Researcher: The target is a transcriptional regulator from Natronococcus, possibly just one domain.

Target: MIDNRTDLSGSLSADEAFELLSDGNRRELLLALLDRDLRVGTDPQLSVDTIVESGNRESELCLYHAHLPKLESVAVIDWQRERDEIRTGRRFDELRPLLELLRDHPDAVPGEFS

Starting binder, an 87-residue minibinder: SEEEAEELEEAAEEVLELAEEAAEALESGASEEEKERKKKRLRKRSFKYFLRYLIFASENDAGSEEARRVSETAKIVKRRYMAVMRR

Computed backbone of the complex, before any changes:
């Protein structure tokens, strides 16, 4: 069941998780955040500048205007706009098993373009 | 299970249909906007399919007949997807 309320106390549905991960830029952002979480262990944060693809203005605009708001709205990330940084949100752990599966099987899911 | 395998085969058929649509746009000389729209739709559905495939593979015995069937279908879908997306 999909719930559009800001307080998403239930777990993400499979369809919600697949939709969140279906965009390559969202997927790479979340995988980068996972990598920081594994390295740091607590309170990982990622500067949005490090995620922006060089020379791709359209991708940058989509990140700021669509992807970050979308991930924030479901509480998967915590977007600190003043510092332009993201952290894991309260529901990040609901995606973590899928993100770990994707990390461990890079050849099983075709990439966008490298 | 056989039910899960059948659901994946149905999802595979959907992805292959989208791949055909994108290929037709590429062959027909459609606008770059239409080509990108078809590719974007294909990419989104393909990712959903492959993620479901990974979940299935992680939960099922790789030696089972349904797992082998699903794995072979995934190879076909991946090959077709890559052929379209490289263009």
């Amino acid at each position: 069941m999909i719930d559009n309320r800001t307080d998403l106390s239930g777990s993400l549905s499979a369809d919600e998780a697949f939709e969140l991960l279906s965009d390559g830029n969202r997927r790479e952002l979340l995988l980068a955040l996972l990598d920081r979480d594994l390295r740091v262990g607590t309170d990982p944060q990622l500067s949005v500048d490090t995620i922006v693809e060089s020379g791709n203005r359209e991708s940058e605009l989509c990140l700021y205007h669509a992807h970050l708001p979308k991930l924030e709205s479901v509480a998967v990330i915590d977007w600190q706009r003043e510092r332009d940084e993201i952290r894991t949100g309260r529901r990040f752990d609901e995606l973590r098993p899928l993100l770990e599966l994707l990390r461990d099987h890079p050849d099983a899911v075709p990439g966008e373009f490298s | 299970s056989e039910e899960e395998a059948e659901e994946l085969e149905e999802a595979a058929e959907e992805v292959l249909e989208l791949a055909e649509e994108a290929a037709e746009a590429l062959e027909s000389g459609a606008s770059e906007e239409e080509k990108e729209r078809k590719k974007k739709r294909l990419r989104k559905r393909s990712f959903k399919y492959f993620l479901r495939y990974l979940i299935f593979a992680s939960e099922n015995d790789a030696g089972s007949e349904e797992a082998r069937r699903v794995s072979e279908t995934a190879k076909i879908v991946k090959r077709r997807y890559m052929a379209v997306m490289r263009r």

Where does it sit?

Modeller: Its second and third helices cover the target's helical Phe18, Leu98, Leu101 and Leu102 and a loop around Pro110, flanked by acidic Asp15 and Glu112. Every structure and outcome here is computed, not measured. Mutations are always the binder's, and the residues they touch are the target's. Each variant is compared with its parent, the best design so far.

Researcher: Phe50 touches Val109 and Pro110, and Leu51 touches Phe18, Leu98 and Leu102. How does Phe50Met/Leu51Ser alter recognition?

Modeller: Predicted recognition worsens, with no reliable placement of the binder. Small, polar serine probably leaves a hydrophobic patch uncovered, though losing the ring at 50 may also matter.

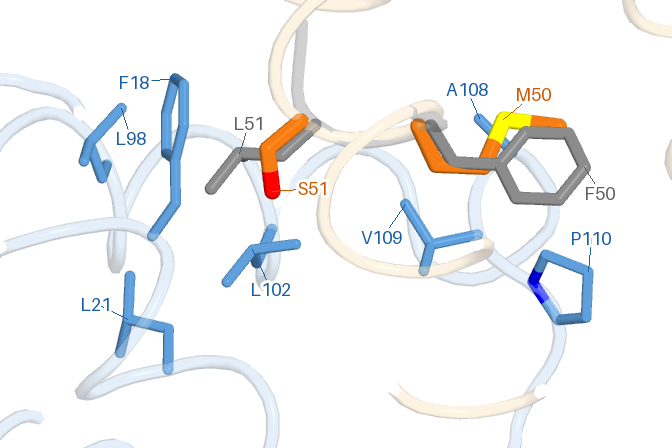
Phe50Met/Leu51Ser laid onto the parent's pose near Phe18, Leu102 and Pro110, with old side chains gray, new ones orange and target residues blue. Each close-up shows one of several predicted models, with close polar atoms joined by dashes; the description keeps to bonds found in a majority of the models.

Researcher: Arg43 forms a salt bridge with Glu112. How does Arg43Leu/Phe50Tyr stack up against the parent?

Modeller: Behind it in predicted binding, again without a trustworthy pose. Leucine cannot make that bridge, and tyrosine brings a hydroxyl to a nonpolar contact. Either could be responsible.

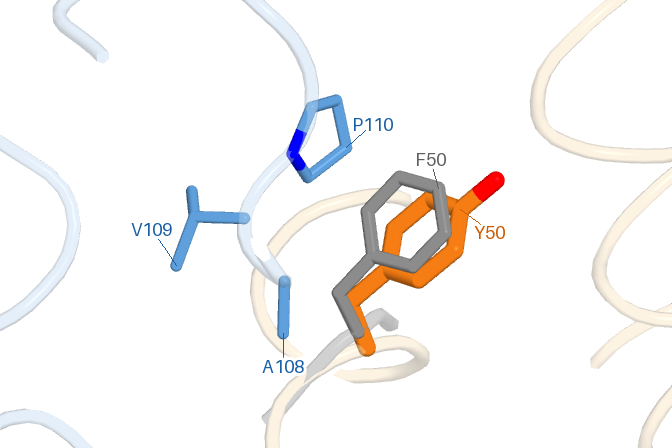
Phe50Tyr beside Ala108, Val109 and Pro110.

Researcher: Lys44 pairs with Glu19, Lys48 with Asp15 while touching Phe18, and Lys78 hydrogen-bonds to Asp107's backbone beside Pro110. Lys44Gln/Lys48Ala/Lys78Glu: gain, loss or wash?

Modeller: A predicted wash. The bridges and hydrogen bond go, but Ala48 still touches Phe18 and Glu78 touches Pro110. These lysines seem dispensable, or new contacts with Phe113 compensate.

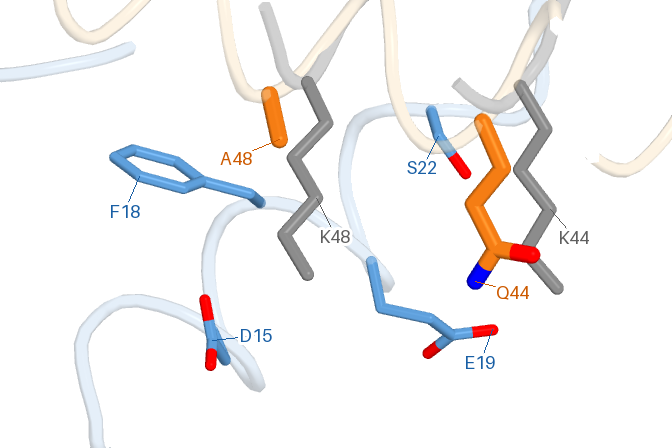
Lys44Gln and Lys48Ala near Asp15, Phe18 and Glu19.

Researcher: Back on the starting design, Tyr81 rests against Pro110. What's the effect of Lys48Arg/Leu51Met/Tyr81Met?

Modeller: Positive, as predicted, so this becomes the parent. Arg48 keeps Phe18 but not the Asp15 bridge, Met51 keeps leucine's partners, and Met81 adds Phe113. Flexible methionines may fit these surfaces better, though no mutation is isolated.

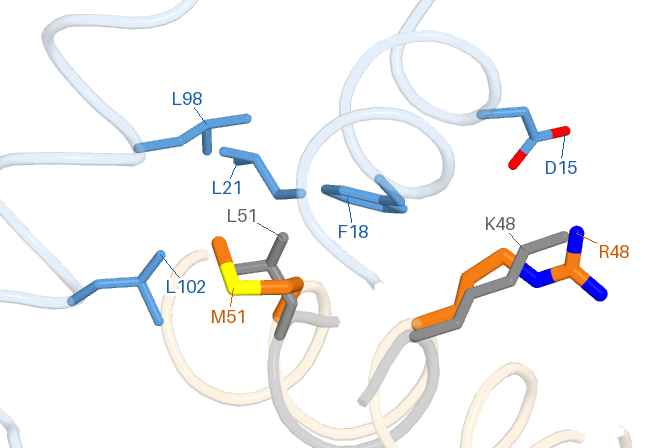
Lys48Arg and Leu51Met near Asp15, Phe18, Leu98 and Leu102.

Researcher: Arg48 lies against Phe18, and Leu54 against Leu101, His105 and Ala108. Suppose Arg48Trp/Leu54Tyr is introduced?

Modeller: Binding is expected to weaken sharply, and the pose becomes uncertain. One or both large rings probably crowd the interface.

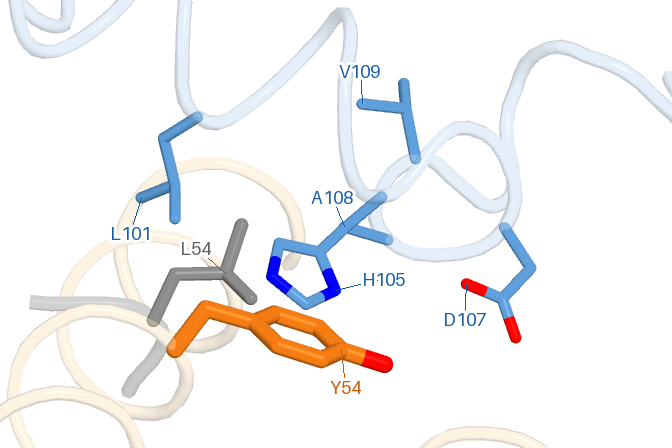
Leu54Tyr near Leu101, His105 and Ala108.

Researcher: Ser58 grazes Leu101, Arg68 has no steady partner, and Lys78 holds Asp107's backbone. Would Ser58Val/Arg68Glu/Lys78Arg hurt?

Modeller: No, it's predicted to help, and all three are kept. Arg78 bonds to the backbones of both Asp107 and Ala108, and the binder's Arg86 gains a bridge to Glu112. Val58 makes only faint contact and Glu68 nothing steady, so arginine's branched hydrogen-bonding tip is a plausible contributor.

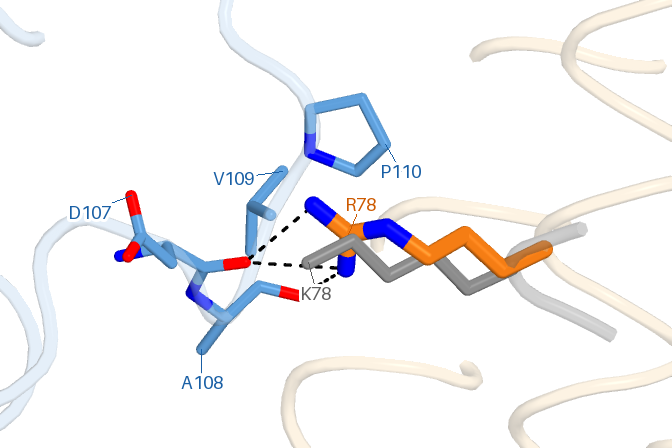
Lys78Arg beside Asp107, Ala108 and Pro110.

Researcher: Arg43 now bonds to Phe113's backbone, Arg48 bridges to Asp15, and Arg86 to Glu112. How does Arg43Leu/Arg48Gln/Arg86Glu alter recognition?

Modeller: Modelled recognition worsens greatly, leaving no dependable pose. Stripping positive charge while adding a glutamate probably suits this acidic site poorly.

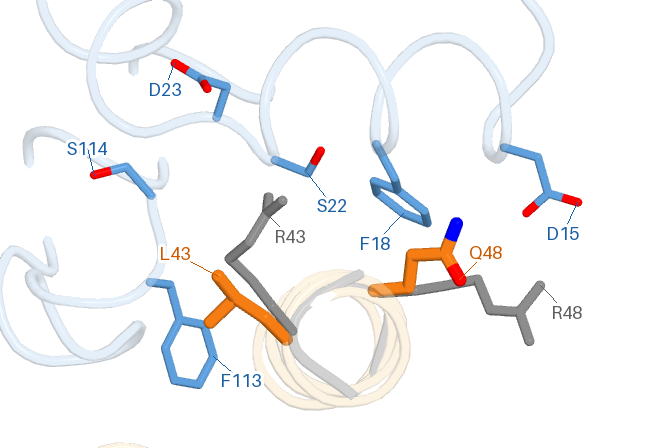
Arg43Leu and Arg48Gln laid onto the parent's pose near Asp15, Phe18 and Phe113.

Researcher: How does Leu54Met/Arg86Lys stack up, changing the residues facing Leu101 and Glu112?

Modeller: It's predicted to fall behind. Met54 keeps leucine's partners and adds Leu102, but Lys86 only brushes Glu112. The lost salt bridge may outweigh the extra contact.

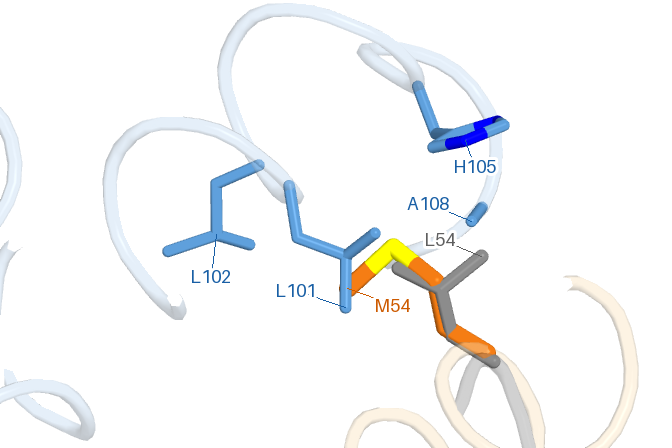
Leu54Met among Leu101, Leu102, His105 and Ala108.

Researcher: Phe47 touches Phe18, Leu21, Ser22, Arg27, Val109 and Phe113, while Met82 touches Pro110 and Glu112. Phe47Trp/Met82Glu: gain, loss or wash?

Modeller: A predicted gain, and the new parent. Trp47 retains those partners and hydrogen-bonds to Phe18's backbone, which phenylalanine's ring cannot do. Glu82 hardly reaches the target, and the binder's Lys44 and Arg78 lose their bonds to Glu19 and Ala108, so tryptophan is the likelier cause.

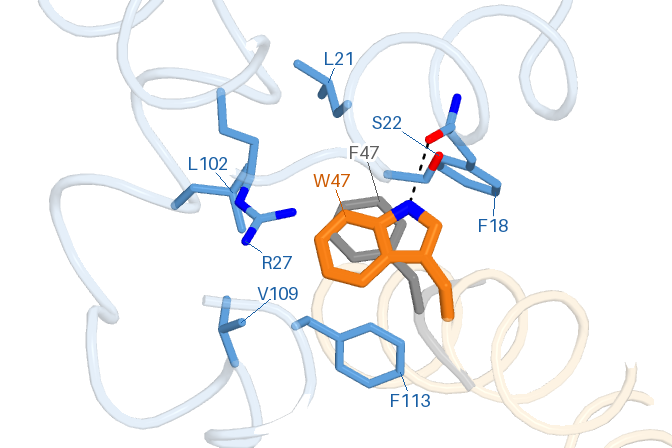
Phe47Trp among Phe18, Leu21, Ser22, Arg27 and Phe113.

Researcher: Arg43 touches Phe113, Leu54 still sits by Leu101 and His105, and Glu82 skims Glu112. Arg43Lys/Leu54Trp/Glu82Tyr?

Modeller: Negative, strongly so in the prediction. Lys43 keeps Phe113 and Tyr82 meets Glu112, but Trp54 trades Leu101 and His105 for Leu102, Val109 and a bond to Ala108's backbone. Arg78 loses Asp107 and Met81 loses Pro110, suggesting that added bulk dislodges the target's loop.

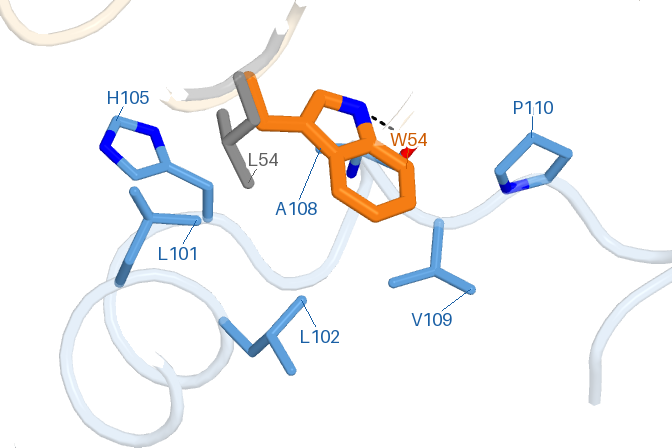
Leu54Trp near Leu102, Ala108 and Val109.

Researcher: Ile55 touches Phe18 and Leu98, and Leu54 and Arg78 have their usual partners. Suppose we take Leu54Val/Ile55Phe/Arg78Ile?

Modeller: Predicted binding weakens greatly. Phe55 keeps isoleucine's partners, but shorter Val54 reaches only Leu101, and Ile78 cannot hydrogen-bond to Asp107. A looser hold on the loop is the likely cost.

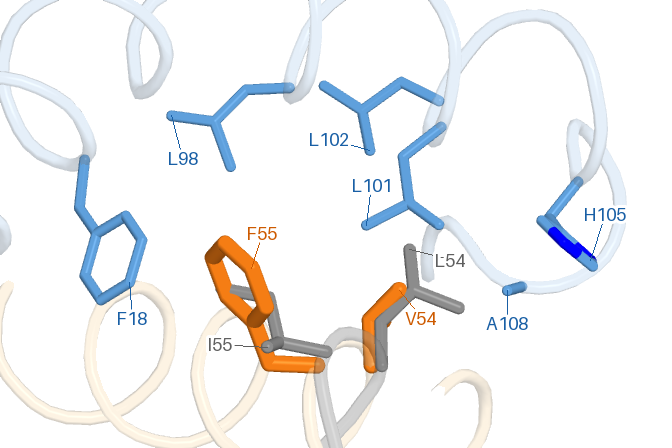
Leu54Val and Ile55Phe near Phe18, Leu98 and Leu101.

Researcher: Arg78 holds Asp107, and Met81 touches Pro110, Glu112 and Phe113. Would reverting them with Arg78Lys/Met81Tyr hurt?

Modeller: Yes, it's predicted to hurt. Lys78 keeps the hydrogen bond, while Tyr81 loses Glu112. A rigid ring may follow this surface less well, though the contacts explain little.

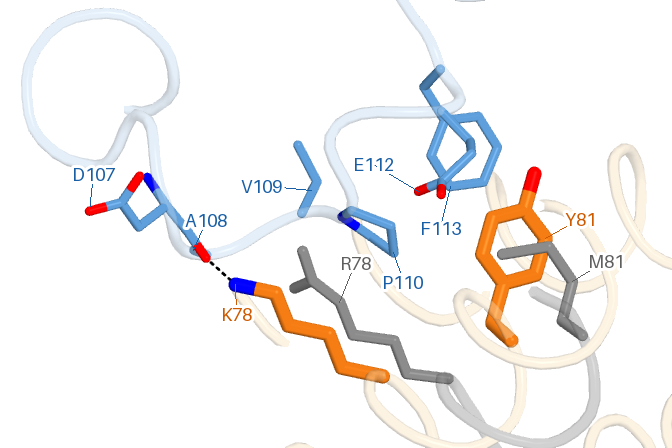
Arg78Lys/Met81Tyr near Asp107, Pro110, Glu112 and Phe113.

Researcher: Neither Glu59 nor the loop residue Ser64 steadily touches the target. How does Glu59Ala/Ser64Val alter recognition?

Modeller: Predicted recognition is about unchanged, so the parent stays. The replacements find no steady partners either, presumably being outside the interface.

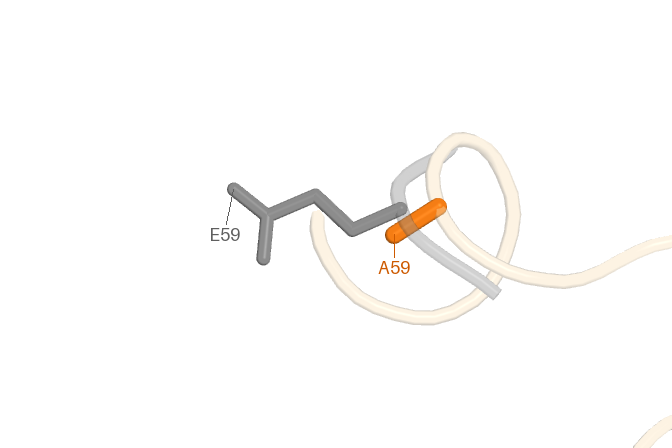
Glu59Ala, with no target residue close enough to draw.

Researcher: Arg43 rests on Phe113 and Arg48 bridges to Asp15. How does Arg43Lys/Arg48Asn stack up?

Modeller: Ahead in predicted binding, and both carry forward. Lys43 keeps Phe113 and bonds to Glu112's backbone, while Asn48 hydrogen-bonds to Asp15. A neutral donor apparently suffices at 48. Lys43's presence here also suggests that the aromatics drove the loss with Arg43Lys/Leu54Trp/Glu82Tyr.

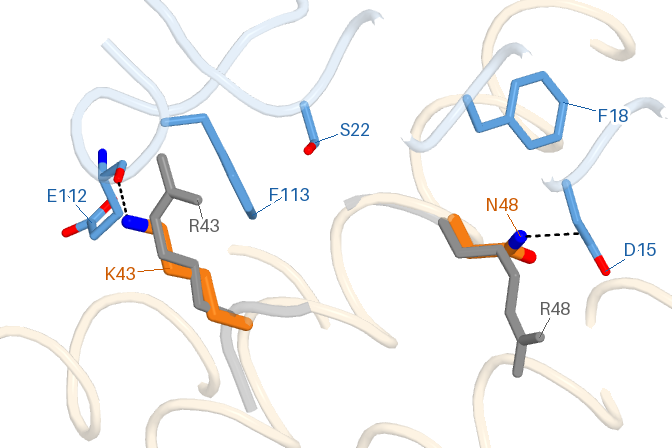
Arg43Lys/Arg48Asn near Asp15, Glu112 and Phe113.

Researcher: Arg52 bridges to Asp15 and touches Phe18, Val58 touches Leu101, and Met81 spans Pro110, Glu112 and Phe113. Arg52Lys/Val58His/Met81Trp: gain, loss or wash?

Modeller: A predicted loss. His58 and Trp81 keep the same partners, but Lys52 and Asn48 both let go of Asp15. That may be the cause, though bulk at 81 could contribute.

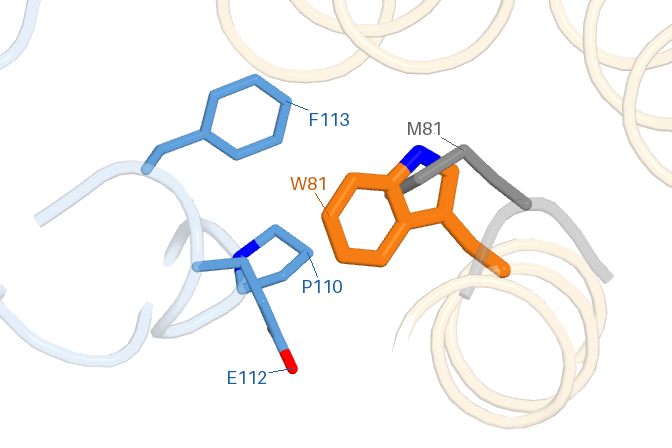
Met81Trp beside Pro110, Glu112 and Phe113.

Researcher: Lys43 bonds to Glu112's backbone, and Trp47 to Phe18's amid broad packing. Lys43Ile/Trp47Asp?

Modeller: Negative, with a large predicted drop and no credible pose. Aspartate puts a small, charged group in a largely hydrophobic pocket, probably at great cost, and isoleucine's side chain cannot hydrogen-bond.

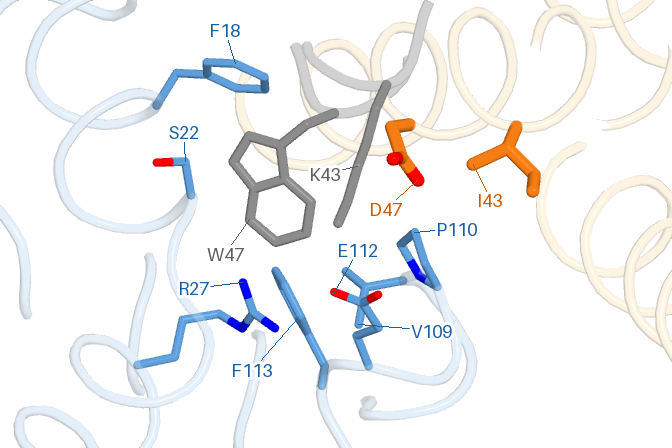
Lys43Ile/Trp47Asp near Phe18, Arg27, Glu112 and Phe113.

Researcher: Which design comes out best?

Modeller: The Arg43Lys/Arg48Asn variant, which also carries Phe47Trp, Leu51Met, Ser58Val, Arg68Glu, Lys78Arg, Tyr81Met and Met82Glu. Its predicted binding is far better than the starting design's, with a confidently modelled interface.

Final binder: SEEEAEELEEAAEEVLELAEEAAEALESGASEEEKERKKKRLKKRSWNYFMRYLIFAVENDAGSEEAERVSETAKIVRRRMEAVMRR

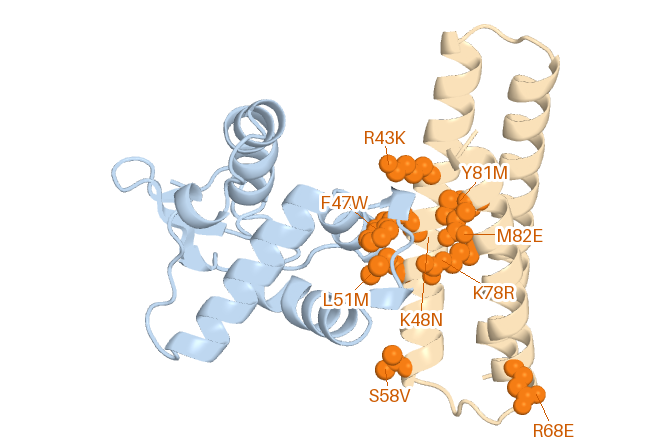
The final complex, with the target pale blue, the binder pale orange and side chains that differ from the start as orange spheres.

Researcher: So what does this target want from a binder?

Modeller: The predictions favor a hydrophobic center: tryptophan at 47 reaching Phe18's backbone, phenylalanine at 50 against Pro110, and medium-sized aliphatic residues at 51, 54 and 55 covering Phe18 and the target's leucines. Flexible methionine suits 81.

Around that, they favor hydrogen-bond donors: Lys43 and Arg78 for the target's backbone, Asn48 and Arg52 for Asp15, and Arg86 for Glu112.

They disfavor small polar residues at 47 or 51, aliphatic residues at 43, and replacing Leu54, especially with an aromatic. Since mutations always come in groups, each single-position preference remains an inference.